User: The target is flavodoxin, a small electron-transfer protein, and the binder is a 64-residue minibinder.

Target sequence: MSKINIVFWTQGGNTQMMAEAIADGVREAGKEAEVVFVSSITPDALKDEPVFALGCPAMGAEVLEEAEMEPFVAEVEGFASGKKIALFGSYGWGDGEWMRDWEARMQSAGAELVGGAGLMCHETPDAEGLEECRELGRQLANA

Starting binder: QYSFEEMKKIREEYKAKRDEIMEAFFKVLAKEVEKEIEENGGVSDAFLKKEKEKMKKLMRGIPQ

Backbone model:
């Protein structure tokens, strides 16, 4: 029995709110979910998993968080071919550049994006944003 | 592993730092735009791209 890992980085909690809502959606669809901060897991734990989610807010330089999340994602790229991966995160003053770059990286590595694109929420997710996260979770469970 | 209340406080702190950086940046930018208009009759896309890259460097390591 496999569970869906939802691996994320956050500082202010917005992306964690998204991760928890995605997990709620996975559970609503009848699958197990685990919300895991990126420093508490290694990429090797995902190597044999066909479906998982990765989350990171837009950093000010329009990149992934550089100390923990970026190295994790770079390693995932080495085995992403054939995986179904959901991407998610919150942003503030930008326009989604970090997510477009992240989508391109994962697709170039051969991954299929669950939901077709990364899920973005502006600042703190509101009720509509959290429902979108739950829907992504249901999509993960059925992927 | 911070609680949601602790993360909210952390978020308020980095937003304050972000706002301080942005305020200082836009003060300098206003002067640079005036100079660019005076010397070149306007601002180019290259000028705006260069200024955006400066902001990214200043904001590096801070979530949006």
């Amino acid at each position: 029995m496999s569970k869906i890992n939802i691996v994320f980085w956050t500082q202010g909690g917005n992306t964690q709110m998204m991760a928890e809502a995605i997990a709620d959606g996975v559970r609503e669809a009848g699958k197990e979910a685990e919300v895991v901060f990126v420093s508490s897991i290694t990429p090797d734990a995902l190597k044999d998993e066909p479906v998982f989610a990765l989350g990171c807010p837009a950093m000010g330089a329009e990149v992934l968080e550089e100390a923990e999340m970026e190295p994790f994602v770079a390693e995932v790229e080495g085995f992403a071919s054939g995986k179904k991966i959901a991407l998610f995160g919150s942003y503030g003053w930008g326009d989604g550049e970090w997510m477009r770059d992240w989508e391109a990286r994962m697709q170039s590595a051969g991954a299929e994006l669950v939901g077709g694109a990364g899920l973005m929420c502006h600042e703190t997710p509101d009720a509509e944003g959290l429902e979108e996260c739950r829907e992504l979770g249901r999509q993960l469970a059925n992927a | 592993q911070y609680s949601f209340e602790e993360m909210k406080k952390i978020r308020e702190e980095y937003k304050a730092k972000r706002d301080e950086i942005m305020e200082a940046f836009f003060k300098v930018l206003a002067k640079e735009v005036e100079k660019e208009i005076e010397e070149n009759g306007g601002v180019s896309d290259a000028f705006l791209k260069k200024e955006k890259e400066k902001m990214k460097k200043l904001m590096r390591g801070i979530p949006q």

Where does the binder sit?

Model: Mostly on the target's loops around Q11, G60 and W93, near the acidic E62, E66 and E97. Both binder helices meet this site, as does its C-terminal tail. All complexes here are modeled, and every outcome is a prediction rather than a measurement. Each variant is compared with the parent sequence, the best design so far.

User: What do the binder swaps F4I and Q64R do?

Model: Predicted binding is greatly reduced. F4, in the first helix, rests against target Q16 and M17, while the terminal Q64 hydrogen-bonds to target E62 and nearby loop backbone. Arginine may fit poorly there, but the variant cannot be placed reliably, and either swap could be responsible.

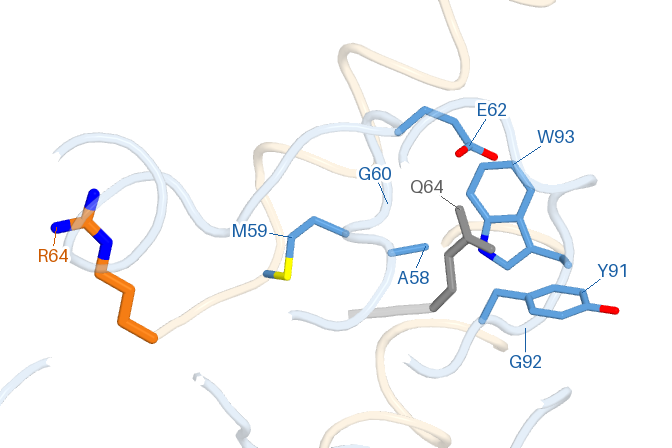
Q64R overlaid on the earlier pose, with the old side chain gray, the new one orange and target residues, including E62 and W93, blue. The close-ups each come from a single predicted structure, whose polar contacts are dashed; the description keeps to bonds found in a majority of the models.

User: What about I62F and P63K?

Model: They are expected to hurt badly. In the parent's tail, I62 makes a backbone hydrogen bond to target G60, and P63 nestles against target W9, Q11 and M59. No dependable complex emerges, perhaps because losing proline loosens the tail.

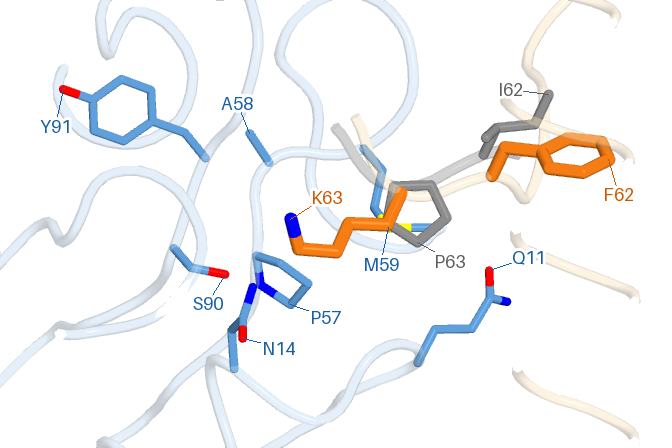
I62F and P63K with target Q11, M59 and Y91.

User: And F4D, R11K and M59Q?

Model: This is a far poorer predicted binder, with an uncertain placement. Binder F4 and M59 offered nonpolar contact, the latter to target G60 and W93, while R11 hydrogen-bonded to target G12's backbone. Polar replacements and a shorter lysine may not reproduce these interactions.

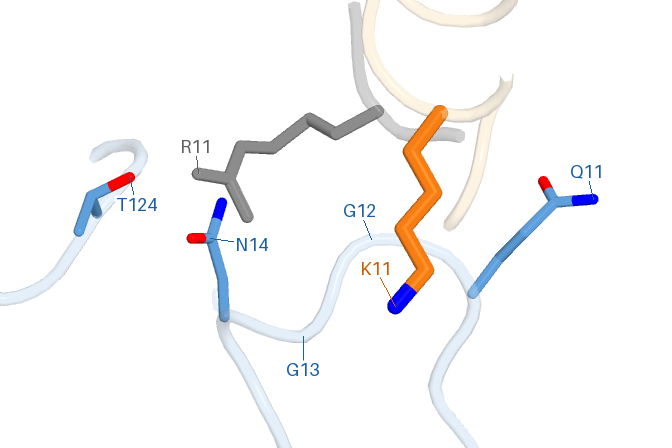
R11K overlaid on the earlier pose, near target G12 and G13.

User: How do I10L, Y14S and K56F fare?

Model: They underperform severely in silico. Binder I10 and Y14 lay against target Q11, and K56 formed a salt bridge with target E97. Losing a ring and a charge could both matter, though the new complex is too uncertain to tell.

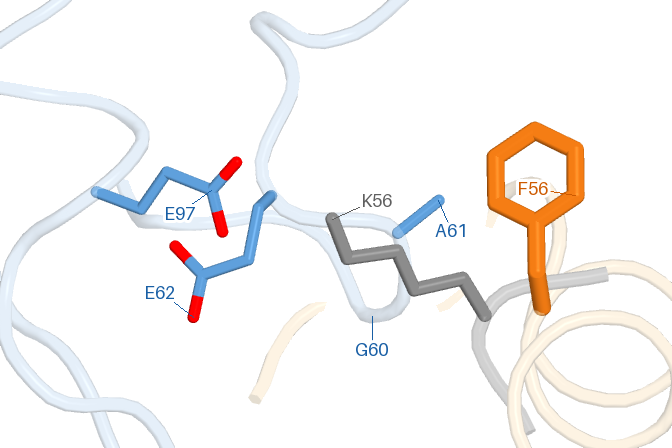
K56F with target A61, E62 and E97.

User: What happens with K50R and K52Y?

Model: Predicted binding is improved, and this becomes the parent sequence. Neither second-helix lysine had a lasting target contact. R50 still has none, but Y52 leans on target W93 and hydrogen-bonds to E97. Its ring and hydroxyl plausibly explain the gain, although the swaps are not separated.

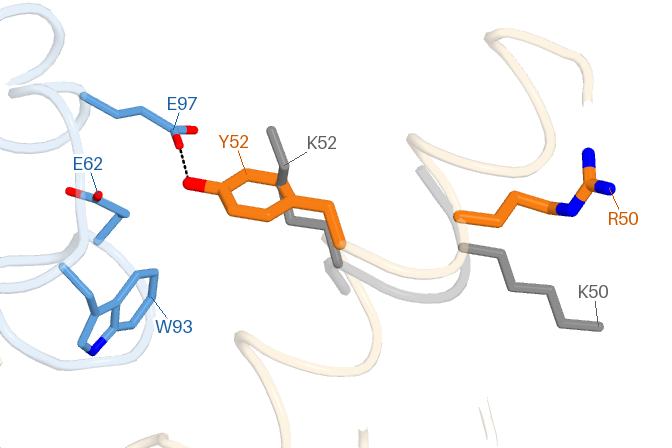
K52Y and K50R, with target W93 and E97.

User: What about R18P and M55I?

Model: The pair is expected to hurt. I55 keeps methionine's contact with target W93, but P18 loses arginine's. The binder shifts, and its R11 loses the hydrogen bond to target G12. Proline may be distorting the first helix.

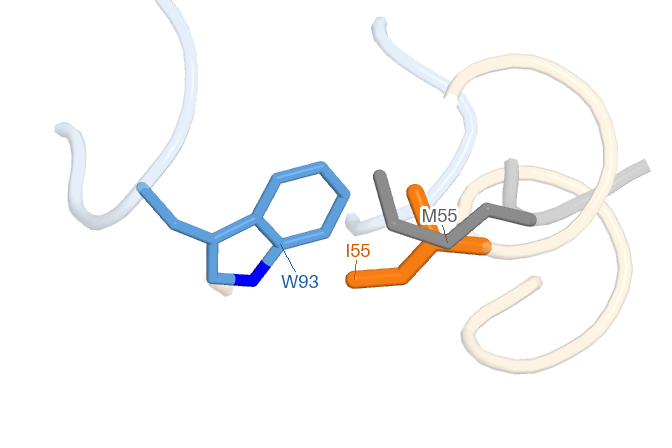
M55I beside target W93.

User: And M55I with M22Y?

Model: Predicted binding is essentially unchanged, so the parent sequence stays. Both positions still touch target W93, and Y22 adds a hydrogen bond to it, while binder R18 loses contact. M55I appears tolerable here, pointing to proline as the previous variant's problem.

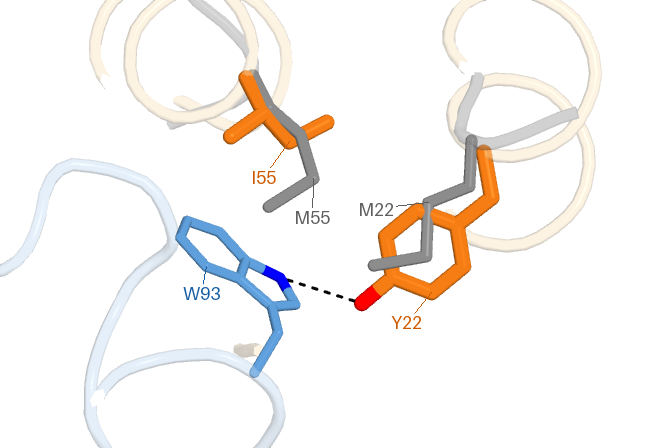
M22Y and M55I around target W93, with the old binder overlaid on the new pose.

User: What do E20K and Q64D do?

Model: They make a much poorer predicted binder. Position 20 stays off the interface. The shorter D64 loses glutamine's hydrogen bonds to target M59, G94 and E62, and puts a negative charge near E62, which may be costly.

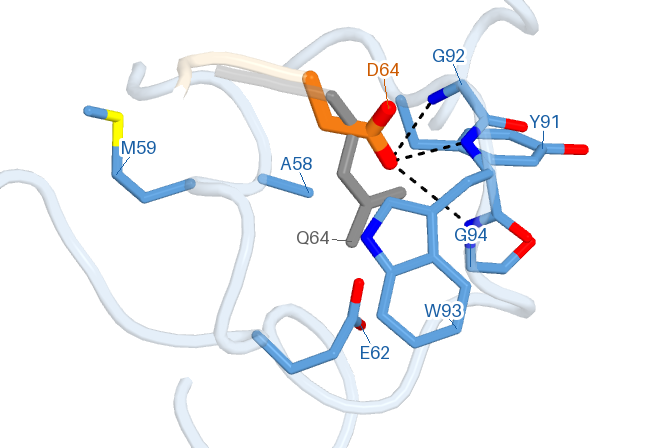
Q64D with target M59, E62 and G94.

User: How about K56T and M59L?

Model: Predicted binding is sharply reduced, and the model finds no convincing arrangement. Threonine cannot keep lysine's salt bridge to target E97, and branched leucine may fit target G60 and W93 less well than flexible methionine.

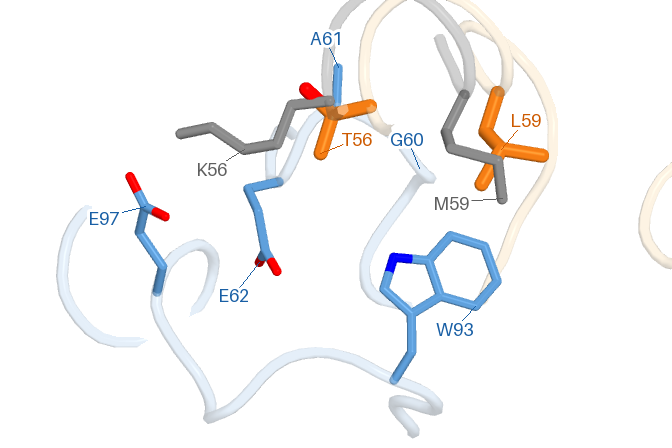
K56T and M59L with target G60, W93 and E97.

User: And M7Q, F26L and Q64D?

Model: The variant roughly matches the parent sequence in silico and is not kept. Q7, in the first helix, adds a hydrogen bond to target Q16, position 26 stays off the interface, and D64 again lies near target E62. A gain and a loss may cancel.

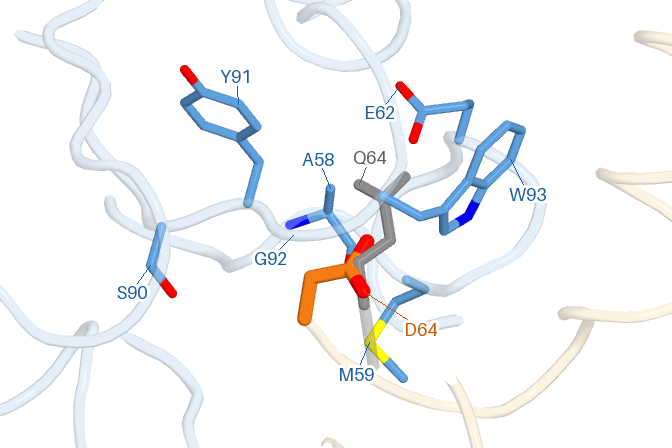
Q64D with target A58, E62 and Y91.

User: What about Y52R with Q64D?

Model: This is expected to hurt greatly. R52 keeps the contact with target W93 and forms salt bridges with D95 and E97, while binder D64 loses most of glutamine's contacts. Added charge pairs evidently do not guarantee a better prediction.

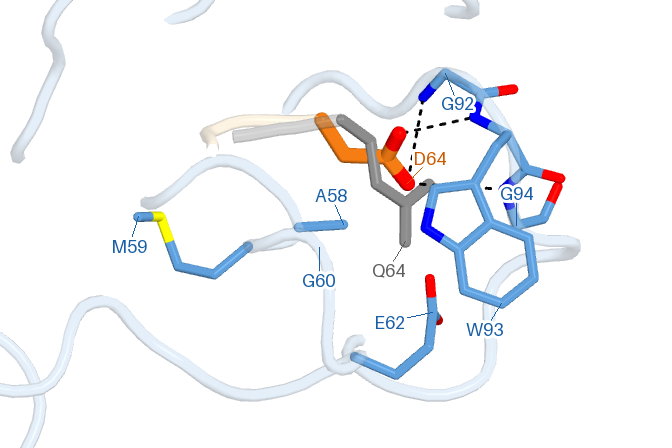
Q64D with target A58, G92 and W93.

User: And M7Q, V33A and Q64D?

Model: Predicted binding is about the same, and nothing carries forward. Q7 again hydrogen-bonds to target Q16, and position 33 makes no lasting contact. D64 lies against target S90 and Y91 without glutamine's side-chain hydrogen bonds, possibly offsetting Q7.

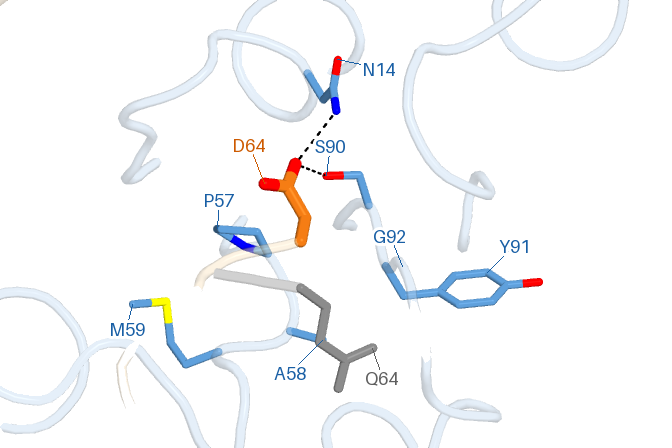
Q64D with target A58, S90 and Y91.

User: How do Y14V and Y52H fare?

Model: They underperform in silico. V14 reaches target Q11 but no longer G12, and H52 keeps the hydrogen bond to target E97 but loses W93. The smaller side chains may cover too little surface.

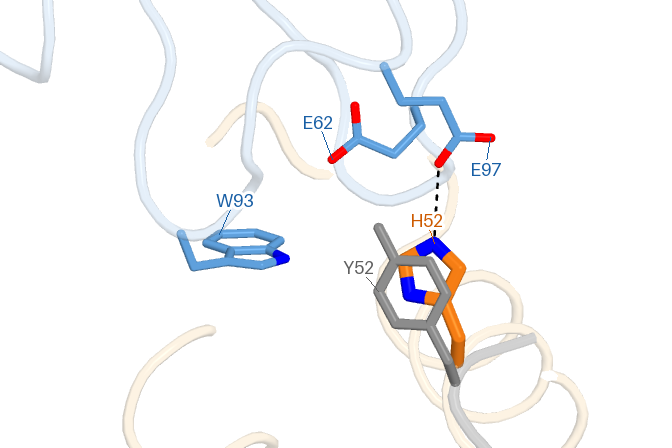
Y52H with target W93 and E97.

User: What about I10Q and P63D?

Model: Predicted binding is reduced. Q10 only grazes target Q11. D63 gains a backbone hydrogen bond to that residue but gives up proline's contacts with target W9 and M59, suggesting that nonpolar contact matters here.

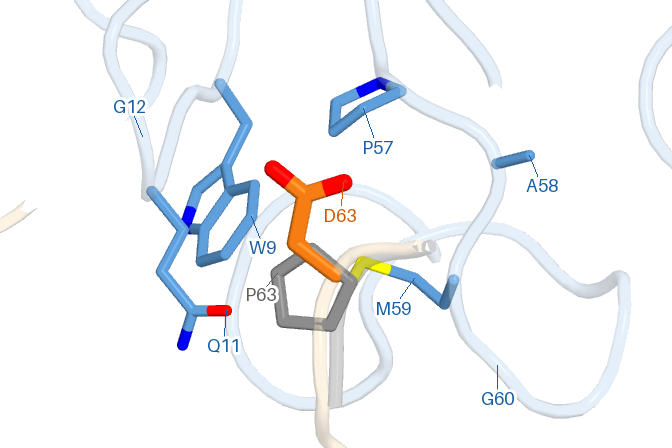
P63D with target W9, Q11 and M59.

User: And Y14N, V43L and Q64D?

Model: This is a better predicted binder and becomes the parent sequence. Binder N14 trades tyrosine's surface contact for a hydrogen bond to target Q11, loop residue L43 stays off the interface, and D64 sits against target S90, Y91 and G92. Given Q64D's mixed history, the other swaps may supply the gain, but neither is isolated.

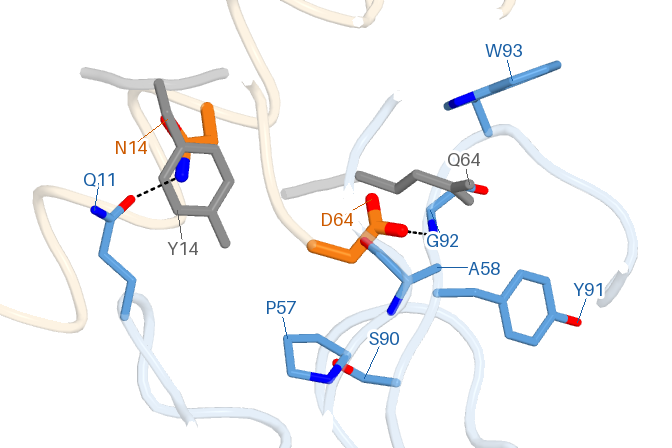
Q64D and Y14N with target Q11, S90 and Y91.

User: What do M22K, Y52R and D64V do?

Model: They are expected to hurt. Position 22 only brushes target W93 either way. R52 pairs with target D95 and E97 but approaches the like-charged R100, and V64 loses the backbone hydrogen bond to target A58. Either change could contribute.

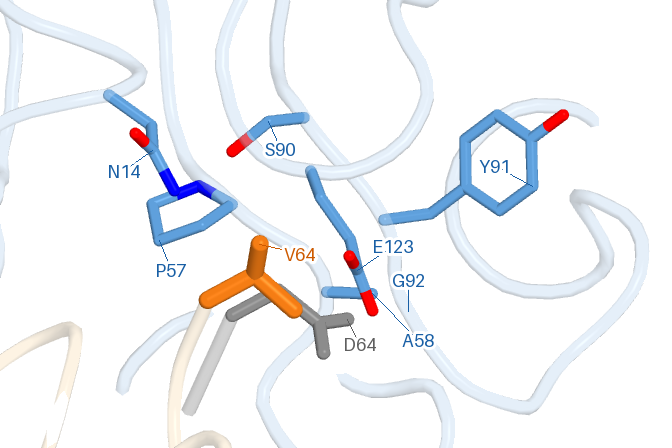
D64V with target N14, A58 and Y91.

User: What about M7Q and F26L now?

Model: The variant outperforms the parent sequence in silico and replaces it. Q7 keeps methionine's contacts with target G12 and G13, and its amide adds a hydrogen bond to Q16. That is the likelier cause, though L26 could act indirectly from outside the interface.

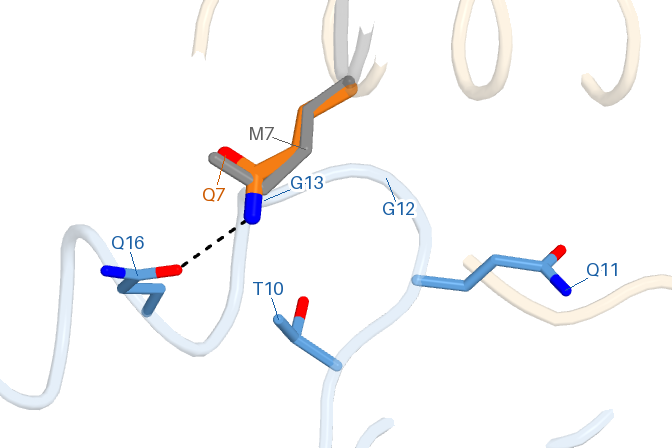
M7Q with target G12, G13 and Q16.

User: And R11T with D64T?

Model: Predicted binding is greatly reduced. T11 preserves arginine's interactions with target G12, so its contacts explain little. T64 loses aspartate's hydrogen bonds to target S90 and A58, and binder R18 leaves target W93. Poorer anchoring of the tail may contribute.

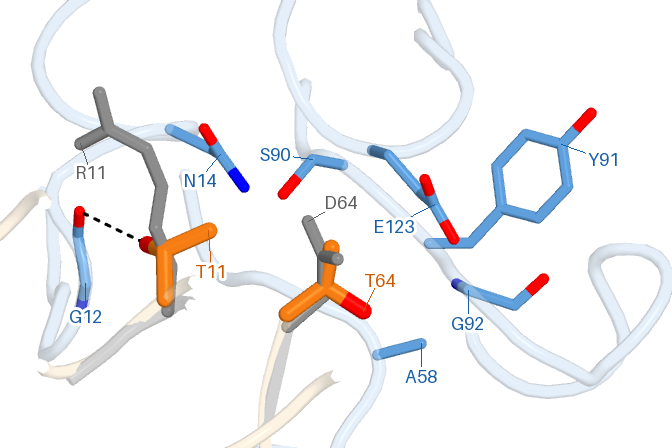
D64T and R11T with target G12, A58 and S90.

User: Which design is best overall?

Model: The one carrying M7Q, Y14N, F26L, V43L, K50R, K52Y and Q64D. It is a far better predicted binder than the start, with a confidently modeled interface.

Final binder: QYSFEEQKKIREENKAKRDEIMEAFLKVLAKEVEKEIEENGGLSDAFLKREYEKMKKLMRGIPD

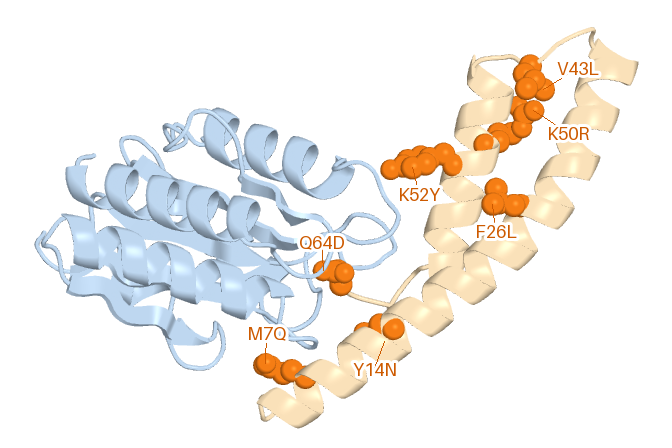
The final complex, with the target pale blue, the binder pale orange and side chains that differ from the start as orange spheres.

User: What does this target want from a binder?

Model: The predictions favor amides at binder positions 7 and 14, hydrogen-bonding to target Q16 and Q11, with I10 and R11 alongside. They favor surrounding target W93 with binder R18, M22, Y52, M55 and M59. Tyrosine suits position 52, apparently by engaging both that tryptophan and target E97, while the positive K56 and R60 pair with target E97 and E66.

In the tail, they favor proline at 63 and a residue at 64 that holds target A58's backbone and makes further hydrogen bonds, as glutamine does, or aspartate in some sequences.

Because swaps come in groups, the cautions are inferences: avoid proline within the first helix, arginine or histidine at 52, charges at 63, arginine, valine or threonine at 64, and losing K56 or M59 from the binder.